Designing an antibody Fv against an archaeal DUF371 protein

The target is a DUF371 domain-containing protein from Archaea, possibly one domain of a longer chain. Its site is mostly beta strand, with hydrophobic side chains lying among charged ones. Every structure and outcome here is computed, and none comes from a binding measurement.

Target sequence: MRVVEEIQAFGNPNIQATHRTTLAITKDEQLTKRGDCIVAVKASKGALNLTPRFKEIASRDDATITVIMKVNHKEEVLRGQGSSKLTFRHPNDLVIRKSNYVCNRTLCIHSNKGACDLSREFVVALQNPNQMIVITLIAEVNE

Starting Fv: VH: QVQLQQSGADLVRPGASVKLSCTASGFPVREYEIHWVKQRPEQGLEWIGRILPVFGTIKYAPKFQDKATLTADTSSNTAYLQLSSLTSEDTAVYYCGRWTTTISWGQGTTLTVSS VL: DIVMTQSQKLMSTSVGDRVSITCKASQIVDILVAWYQQKPGQSPKPLIYLASRRATGVPDRFTGSGSGTDFTLTINNVQSDDLADYFCLQDYKSPQTFGAGTKLELK

Here is the predicted structure of the unmutated complex.
């Protein structure tokens, strides 16, 4: 069984996408070059804004989390796992982690990708502040 | 450009097994769900199952659980569908597909099971 | 298993017409329905995902609507190139299941 969330966001000239172990999406508008895990700004949702049904399914230890980012005709896919420790309480941010660390912004753990794993062609597209980014989150359990 | 190239048409006898291939270009098969679908004119499209190689997860439709085996070889960027104990009911076109928000389909492989 | 029912097996139309193809799920599938076009001898081509989103390169004369159990693919200003089979897919729950298809032909 699958549950889906859609998030609209935008690019920013300071997106570098160089962080090795995390990838982040934020409602915040401003980004400095020190935010090297941030790949989308002005997001329509943070962790808090996800539906109760999505939070329920994603908070299972057996859940698979898929994150699909689309910019024009380009697409990137990230996959991680849910956890019973996920809280989804952060009002502005969503963070994908390669590690098993959980905080109020964590969407998934044991991700196959961090920000640095996005293709550089895709990252160049993210640097346009007028570029809309469509982000699809999918939580799936076998049941 | 995302492409899935499937193995060519095959003619096999009942009772045999066959292994159909699906080679990806433009993306690493390791990181994507690869789905398999059977198509017959009278029975339409039937989902066989999917594999996600990065996590080693496989799901079969109950109807195909004892018929089909899904594997992937990430070094050759190829997914495989093995069908066992072939009967005339296995005569069909078989598609592989990369799933994201939609399915990007291969060209299909025609399998004919005939005595 | 979730049954996807397309009650119209065959629809005859003319260039310029508006046609609607329906698909009904046997249980709630939220918006996790996709639509595909298939021409004879070809693999399926994606048209619509998440009930209403157009796939890349699909003209905006193709629109999708619905949620829950009732879904519709609408083709405005039908072109001769639109002659094909059209089928829905639910991606809500495994096993994923397809509608039996609706064939669109010219009068």
């Amino acid at each position: 069984m699958r549950v889906v969330e859609e998030i609209q966001a935008f690019g920013n000239p300071n997106i570098q996408a160089t962080h090795r172990t995390t990838l982040a999406i934020t409602k915040d508008e401003q980004l400095t070059k020190r935010g090297d895990c941030i790949v989308a700004v002005k997001a329509s949702k943070g962790a808090l804004n996800l539906t109760p049904r999505f939070k329920e399914i994603a908070s299972r230890d057996d859940a698979t989390i898929t994150v699909i980012m689309k910019v024009n005709h380009k697409e990137e896919v990230l996959r991680g796992q849910g956890s019973s420790k996920l809280t989804f309480r952060h009002p502005n941010d969503l963070v994908i982690r390669k590690s098993n660390y959980v905080c109020n912004r964590t969407l998934c753990i044991h991700s196959n990708k961090g920000a640095c794993d996005l293709s550089r062609e895709f990252v160049v597209a993210l640097q346009n502040p007028n570029q809309m980014i469509v982000i699809t989150l999918i939580a799936e359990v076998n049941e | 450009q995302v492409q899935l190239q499937q193995s060519g048409a095959d003619l096999v006898r009942p009772g045999a097994s066959v292994k159909l291939s699906c080679t990806a270009s433009g993306f690493p098969v390791r990181e994507y769900e690869i789905h398999w679908v059977k198509q017959r004119p009278e029975q339409g499209l039937e989902w066989i199952g999917r594999i996600l190689p990065v996590f080693g997860t496989i799901k079969y439709a109950p109807k195909f659980q004892d018929k089909a085996t899904l594997t992937a070889d990430t070094s050759s960027n190829t997914a495989y569908l093995q069908l066992s104990s072939l009967t005339s009911e296995d005569t069909a076109v078989y598609y592989c597909g990369r799933w994201t928000t939609t399915i990007s389909w291969g060209q299909g492989t025609t399998l004919t099971v005939s005595s | 298993d979730i049954v996807m029912t397309q009650s119209q097996k065959l629809m005859s139309t003319s260039v310029g017409d508006r046609v609607s193809i329906t698909c009904k799920a046997s249980q709630i599938v939220d918006i996790l329905v996709a639509w595909y076009q298939q021409k004879p001898g070809q693999s399926p081509k994606p048209l619509i995902y998440l009930a209403s989103r157009r796939a890349t390169g699909v003209p905006d004369r193709f629109t999708g609507s619905g949620s829950g159990t009732d879904f519709t693919l609408t083709i405005n200003n039908v072109q001769s190139d639109d002659l094909a089979d059209y089928f829905c897919l639910q991606d809500y729950k495994s096993p994923q299941t397809f509608g039996a298809g609706t064939k669109l032909e010219l009068k």

Numbering runs sequentially along each chain and follows no antibody scheme. Binder residues are marked VH or VL, and unmarked residues are the target's. Each design is made from, and compared with, the best so far, called the template.

1. VL L32, in CDR-L1, rests against the target's V4. What does VL L32F do? Prediction: It is predicted to weaken binding greatly. The ring reaches R2, V3 and V4, but VH T100 loses its hydrogen bond to E75 and VL L50 its contact with E6. The extra bulk may unsettle the fit elsewhere in this template.

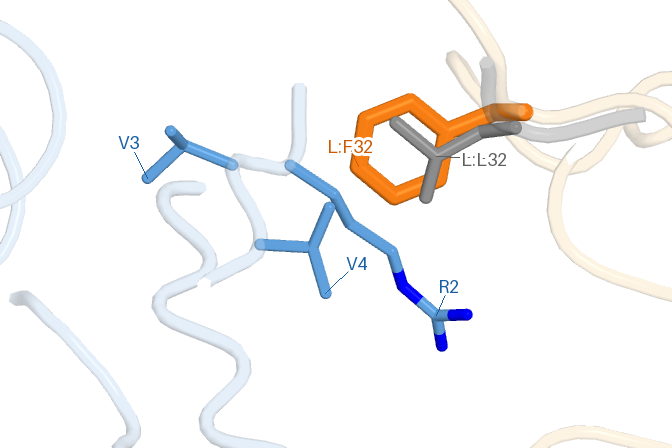
VL L32F beside R2, V3 and V4, with the old side chain gray, the new one orange and target residues blue. Dashes in these pictures mark polar contacts in a single prediction; the text goes by what most predictions agree on, which may be fewer bonds.

2. VH E31 has a salt bridge with K113 and a backbone hydrogen bond to R79, while VL K93 grazes M1. How do VH E31N and VL K93R fare? Prediction: The pair comes out ahead in the prediction and enters the template. VH N31 keeps the backbone bond and trades the salt bridge for a hydrogen bond to N112, and VL R93 brushes M1 and E143. The N112 bond may help, though neither change is tested alone.

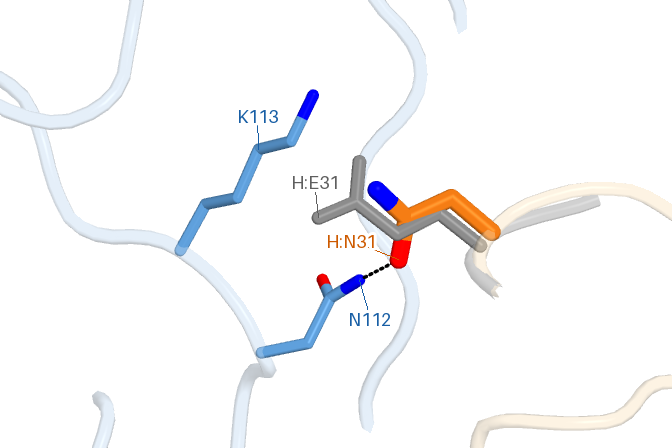
VH E31N beside the target's N112 and K113.

3. VH N31 bonds to R79 and N112, VH E33 pairs with R2 and R79, VL L32 lies against R2 and V4, and framework residue VL Y49 skims K70. What follows from VH N31S, VH E33D, VL L32N and VL Y49R? Prediction: This design underperforms in silico. VL N32 bonds to the R2 backbone, and VL R49 pairs with E6 but sits near the positive K70. VH S31 loses the N112 bond, and the shorter VH D33 pairs only with R79. These losses, with less hydrophobic cover for V4, may outweigh the gains.

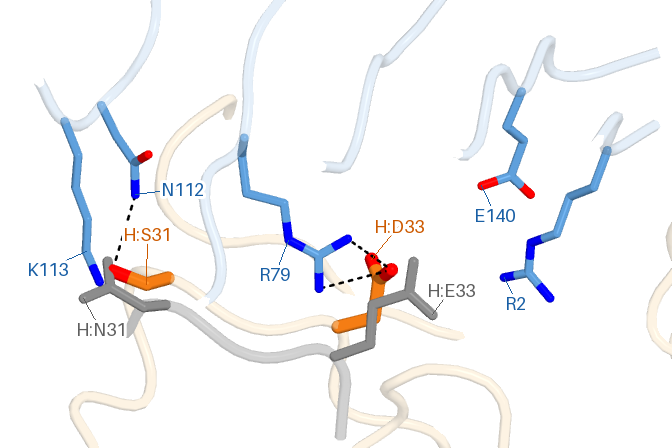
VH N31S and VH E33D with R2, R79, N112, K113 and E140.

4. VH E33 pairs with R2 and R79. In CDR-H3, VH R98 pairs with E75, VH W99 lies against R2 and I138, and VH T100 contacts E75. What comes of VH E33S, VH R98N, VH W99Q and VH T100R? Prediction: The Fv is far less likely to bind, by the model. VH S33 and VH N98 find no lasting partner, and the other two make only glancing contact. Losing three salt bridges and a large aromatic surface is the likely cost.

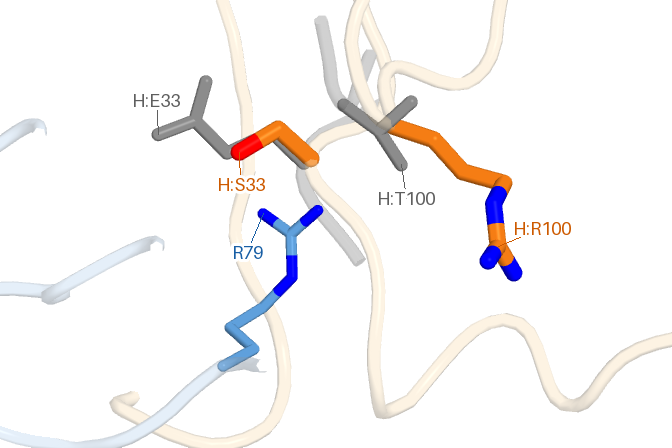
VH T100R and VH E33S near R79, with the old binder laid onto the new pose.

5. VH L52 contacts R79, VL R53 pairs with E6, VL Y92 covers M1 and bonds backbone to backbone with R2, and VL R93 brushes M1 and E143. What about VH L52M, VL R53G, VL Y92D and VL R93N? Prediction: This design is predicted to bind much worse. It cannot be placed reliably on the target, so its contacts are unknown. Removing the partner of E6 and the ring over M1 may contribute.

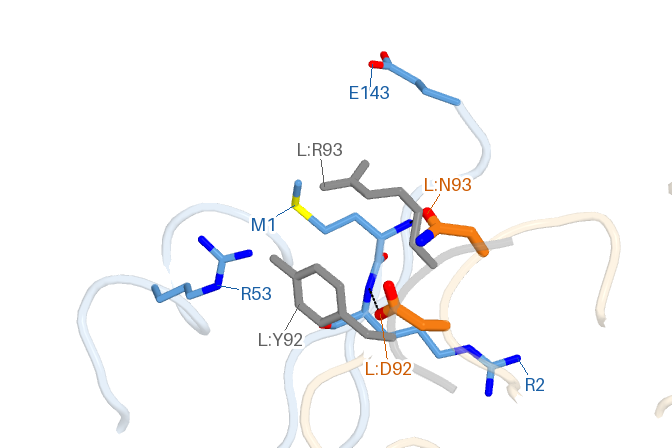
VL Y92D and VL R93N with the target's M1, R2, R53 and E143.

6. VH E33 pairs with R2 and R79. In CDR-L3, VL R93 lightly touches M1 and E143, as VL S94 does E140 and VL Q96 does R2. How do VH E33T, VL R93K, VL S94W and VL Q96M affect binding? Prediction: They are predicted to weaken it sharply. No dependable binding geometry emerges. Plausible causes are the missing acid between two target arginines and crowding by the new tryptophan.

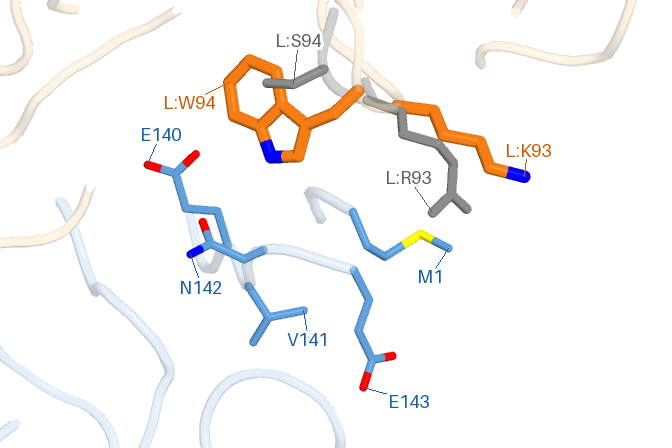
VL S94W and VL R93K with M1 and the stretch from E140 to E143.

7. VH V54 grazes R79 and N112, VH R98 pairs with E75, VL Y49 skims K70, and VL L50 rests on V4. Where do VH V54I, VH R98I, VL Y49D and VL L50S leave the design? Prediction: It comes out far behind in the prediction. Its position on the target is uncertain, so any reason is tentative, but isoleucine cannot pair with E75 and serine offers V4 little hydrophobic surface.

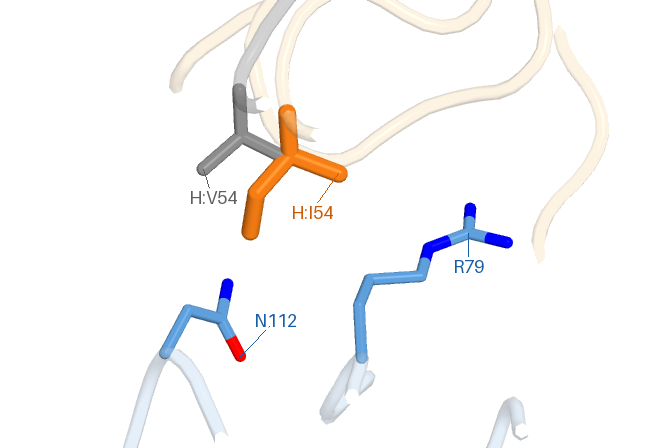
VH V54I near R79 and N112, with the variant laid onto the template's pose.

8. VH W99 lies against R2 and I138, and VL R93 brushes M1 and E143. What happens with VH W99D and VL R93W? Prediction: The design underperforms badly in silico, and no trustworthy complex results. Although an acid might seem to suit R2, aspartate probably cannot replace a broad ring that covers both arginine and isoleucine. The VL change may also share the blame.

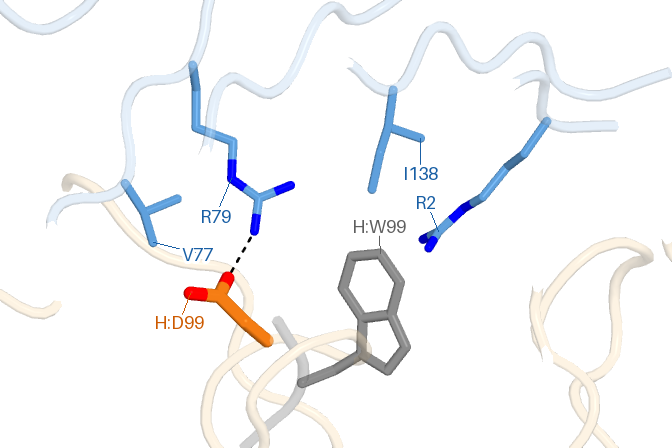
VH W99D among R2, V77, R79 and I138.

9. VH N31 bonds to R79 and N112, VH T100 contacts E75, VL I31 has no consistent partner, and VL L32 lies against R2 and V4. What do VH N31D, VH T100V, VL I31V and VL L32F do together? Prediction: They are predicted to strengthen binding, and all four join the template. VH D31 keeps both bonds, VH V100 settles against I68 and V77, VL V31 grazes V4, and VL F32 spans R2 to V4. Replacing threonine's hydroxyl with a methyl plausibly suits the hydrophobic I68 and V77. VL L32F alone is harmful in design 1, so either its effect depends on context or the other changes outweigh it.

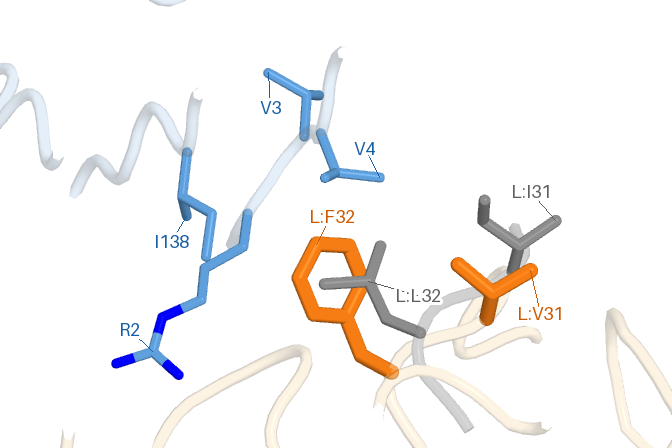
VL L32F and VL I31V with R2, V3, V4 and I138.

10. VH F55, in CDR-H2, lies across R79, G80 and Q81, and VH V100 contacts I68 and V77. What is the effect of VH F55L and VH V100T? Prediction: The Fv is predicted to bind worse. VH L55 only grazes T64, and VH T100 returns to E75. VH L52 regains contact with R79 and VH T101 a hydrogen bond to K70, but these apparently do not repay the packing lost at the two changed positions.

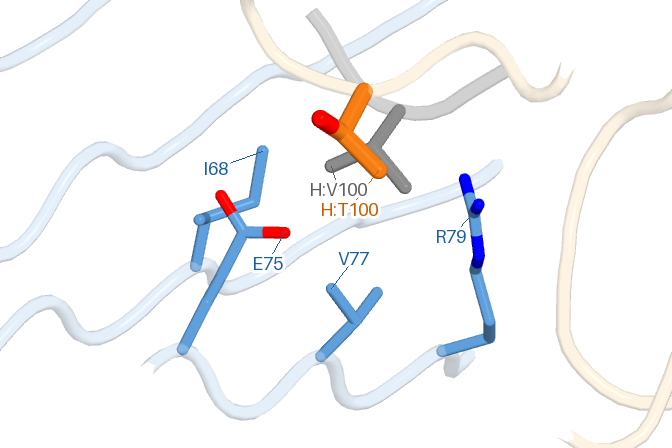
VH V100T with I68, E75, V77 and R79.

11. VH R50 pairs with E140 but sits near the positive R2, while VL R53 pairs with E6 and hydrogen-bonds to T136. How do VH R50F and VL R53V compare with the template? Prediction: By the model, the design is much less likely to bind. Both salt bridges vanish, as does the one from VH R98 to E75. Partnering the target's acids seems to matter more than relieving repulsion near R2.

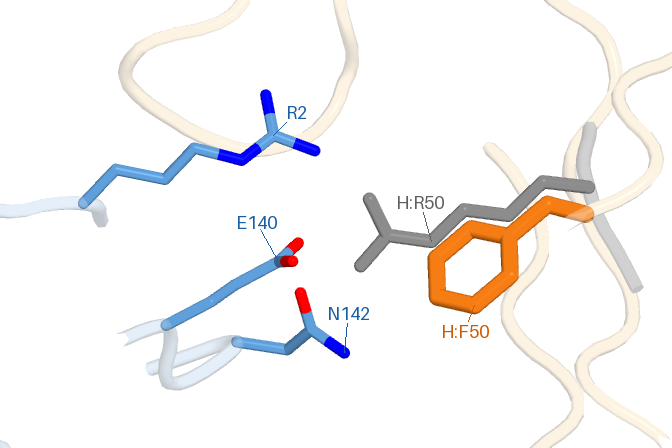
VH R50F beside R2, E140 and N142.

12. VH D31 bonds to R79 and N112, and VL L50 lightly touches V4 and T136. What results from VH D31S and VL L50I? Prediction: The pair is predicted to weaken binding substantially. VH S31 keeps the N112 bond but loses the backbone bond to R79, VL I50 grazes V4, and VH K59 loses a hydrogen bond to N142. These modest shifts do not fully explain so large a drop.

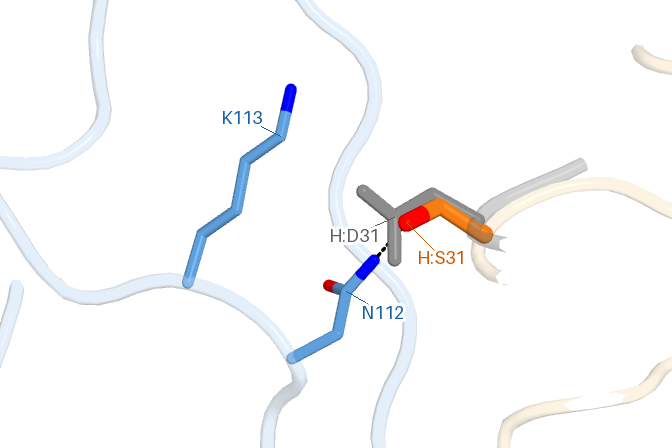
VH D31S beside N112 and K113.

13. VL Y49 now hydrogen-bonds to K70, and VL D91 holds R2 through a salt bridge and a backbone hydrogen bond. What do VL Y49P and VL D91L do? Prediction: Predicted binding is about the same, and the template stays. The K70 bond and the salt bridge go, while the backbone bond survives. VH W99 and VL F32 gain contact with I138, which may compensate.

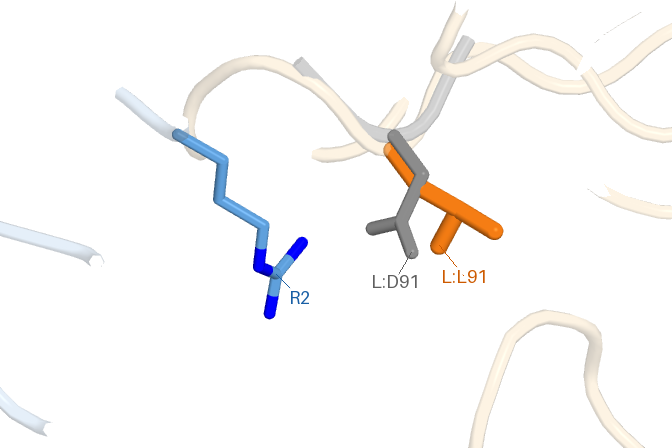
VL D91L beside R2.

14. VH R30 brushes N112, and VH Y32 rests on V77. How do VH R30A and VH Y32E fare? Prediction: They come out behind in the prediction. VH A30 has no stable contact, and VH E32 leaves V77 for a salt bridge with R79. Since VH E33 already partners that arginine, a second acid may be worth less than cover for V77.

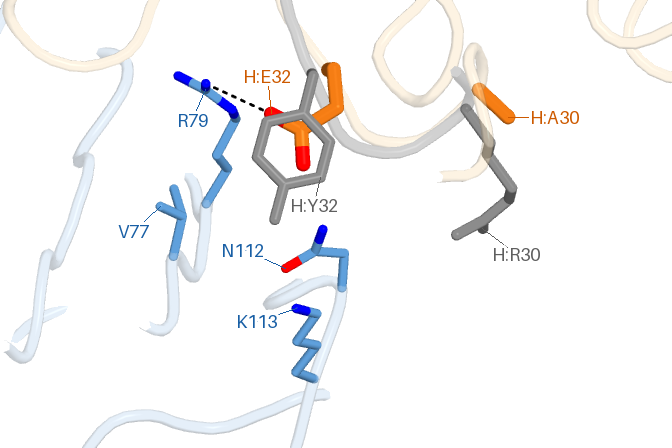
VH Y32E and VH R30A with V77, R79, N112 and K113.

15. In this template, VH T101 only skims I68. What does VH T101A do? Prediction: It outperforms the template in silico and is kept. Alanine lightly touches I68 and I138, and VH W99 gains packing against I138. A smaller, nonpolar side chain probably lets CDR-H3 sit more snugly on this hydrophobic surface.

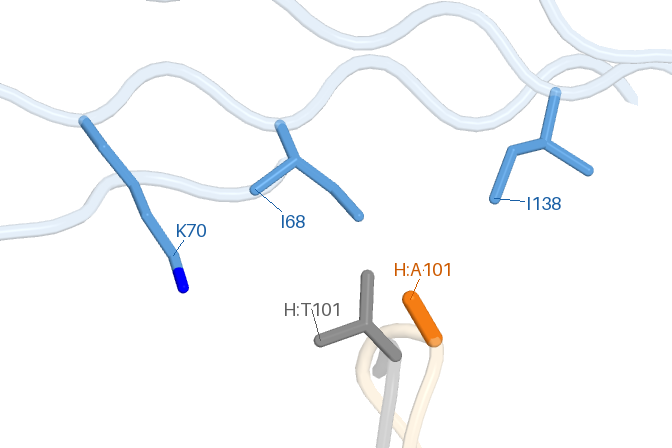
VH T101A with I68, K70 and I138.

Design 15 is the best overall and is predicted to bind far better than the start, with a confidently modelled interface. It carries VH E31D, VH T100V, VH T101A, VL I31V, VL L32F and VL K93R.

Final Fv: VH: QVQLQQSGADLVRPGASVKLSCTASGFPVRDYEIHWVKQRPEQGLEWIGRILPVFGTIKYAPKFQDKATLTADTSSNTAYLQLSSLTSEDTAVYYCGRWVATISWGQGTTLTVSS VL: DIVMTQSQKLMSTSVGDRVSITCKASQIVDVFVAWYQQKPGQSPKPLIYLASRRATGVPDRFTGSGSGTDFTLTINNVQSDDLADYFCLQDYRSPQTFGAGTKLELK

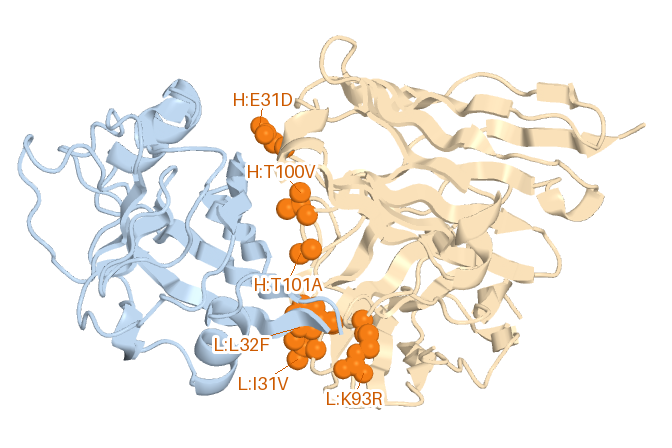
The final complex, with the target pale blue, the binder pale orange and side chains that differ from the start as orange spheres.

The predictions favor a nonpolar CDR-H3 over the target's I68, V77 and I138, with a broad ring at VH W99, a compact hydrophobe at VH V100 and a small side chain at VH A101. Other aromatics extend the cover: VH Y32 on V77, VH F55 across R79 to Q81, and VL Y92 on M1. VL F32 spans R2 to V4, but is unfavorable as a lone change to the start.

They also favor complementary charges, with VH E33 facing R2 and R79, and VH R50, VH R98 and VL R53 facing E140, E75 and E6 respectively. VH D31 or VH N31 supplies hydrogen bonds to both R79 and N112, whereas VL Y49 and VL D91 appear replaceable as a pair. The predictions argue against removing several salt bridges at once or trading the packing aromatics for smaller or acidic residues. Most of these preferences are inferred from grouped changes, and only VH T101A shows a predicted gain on its own.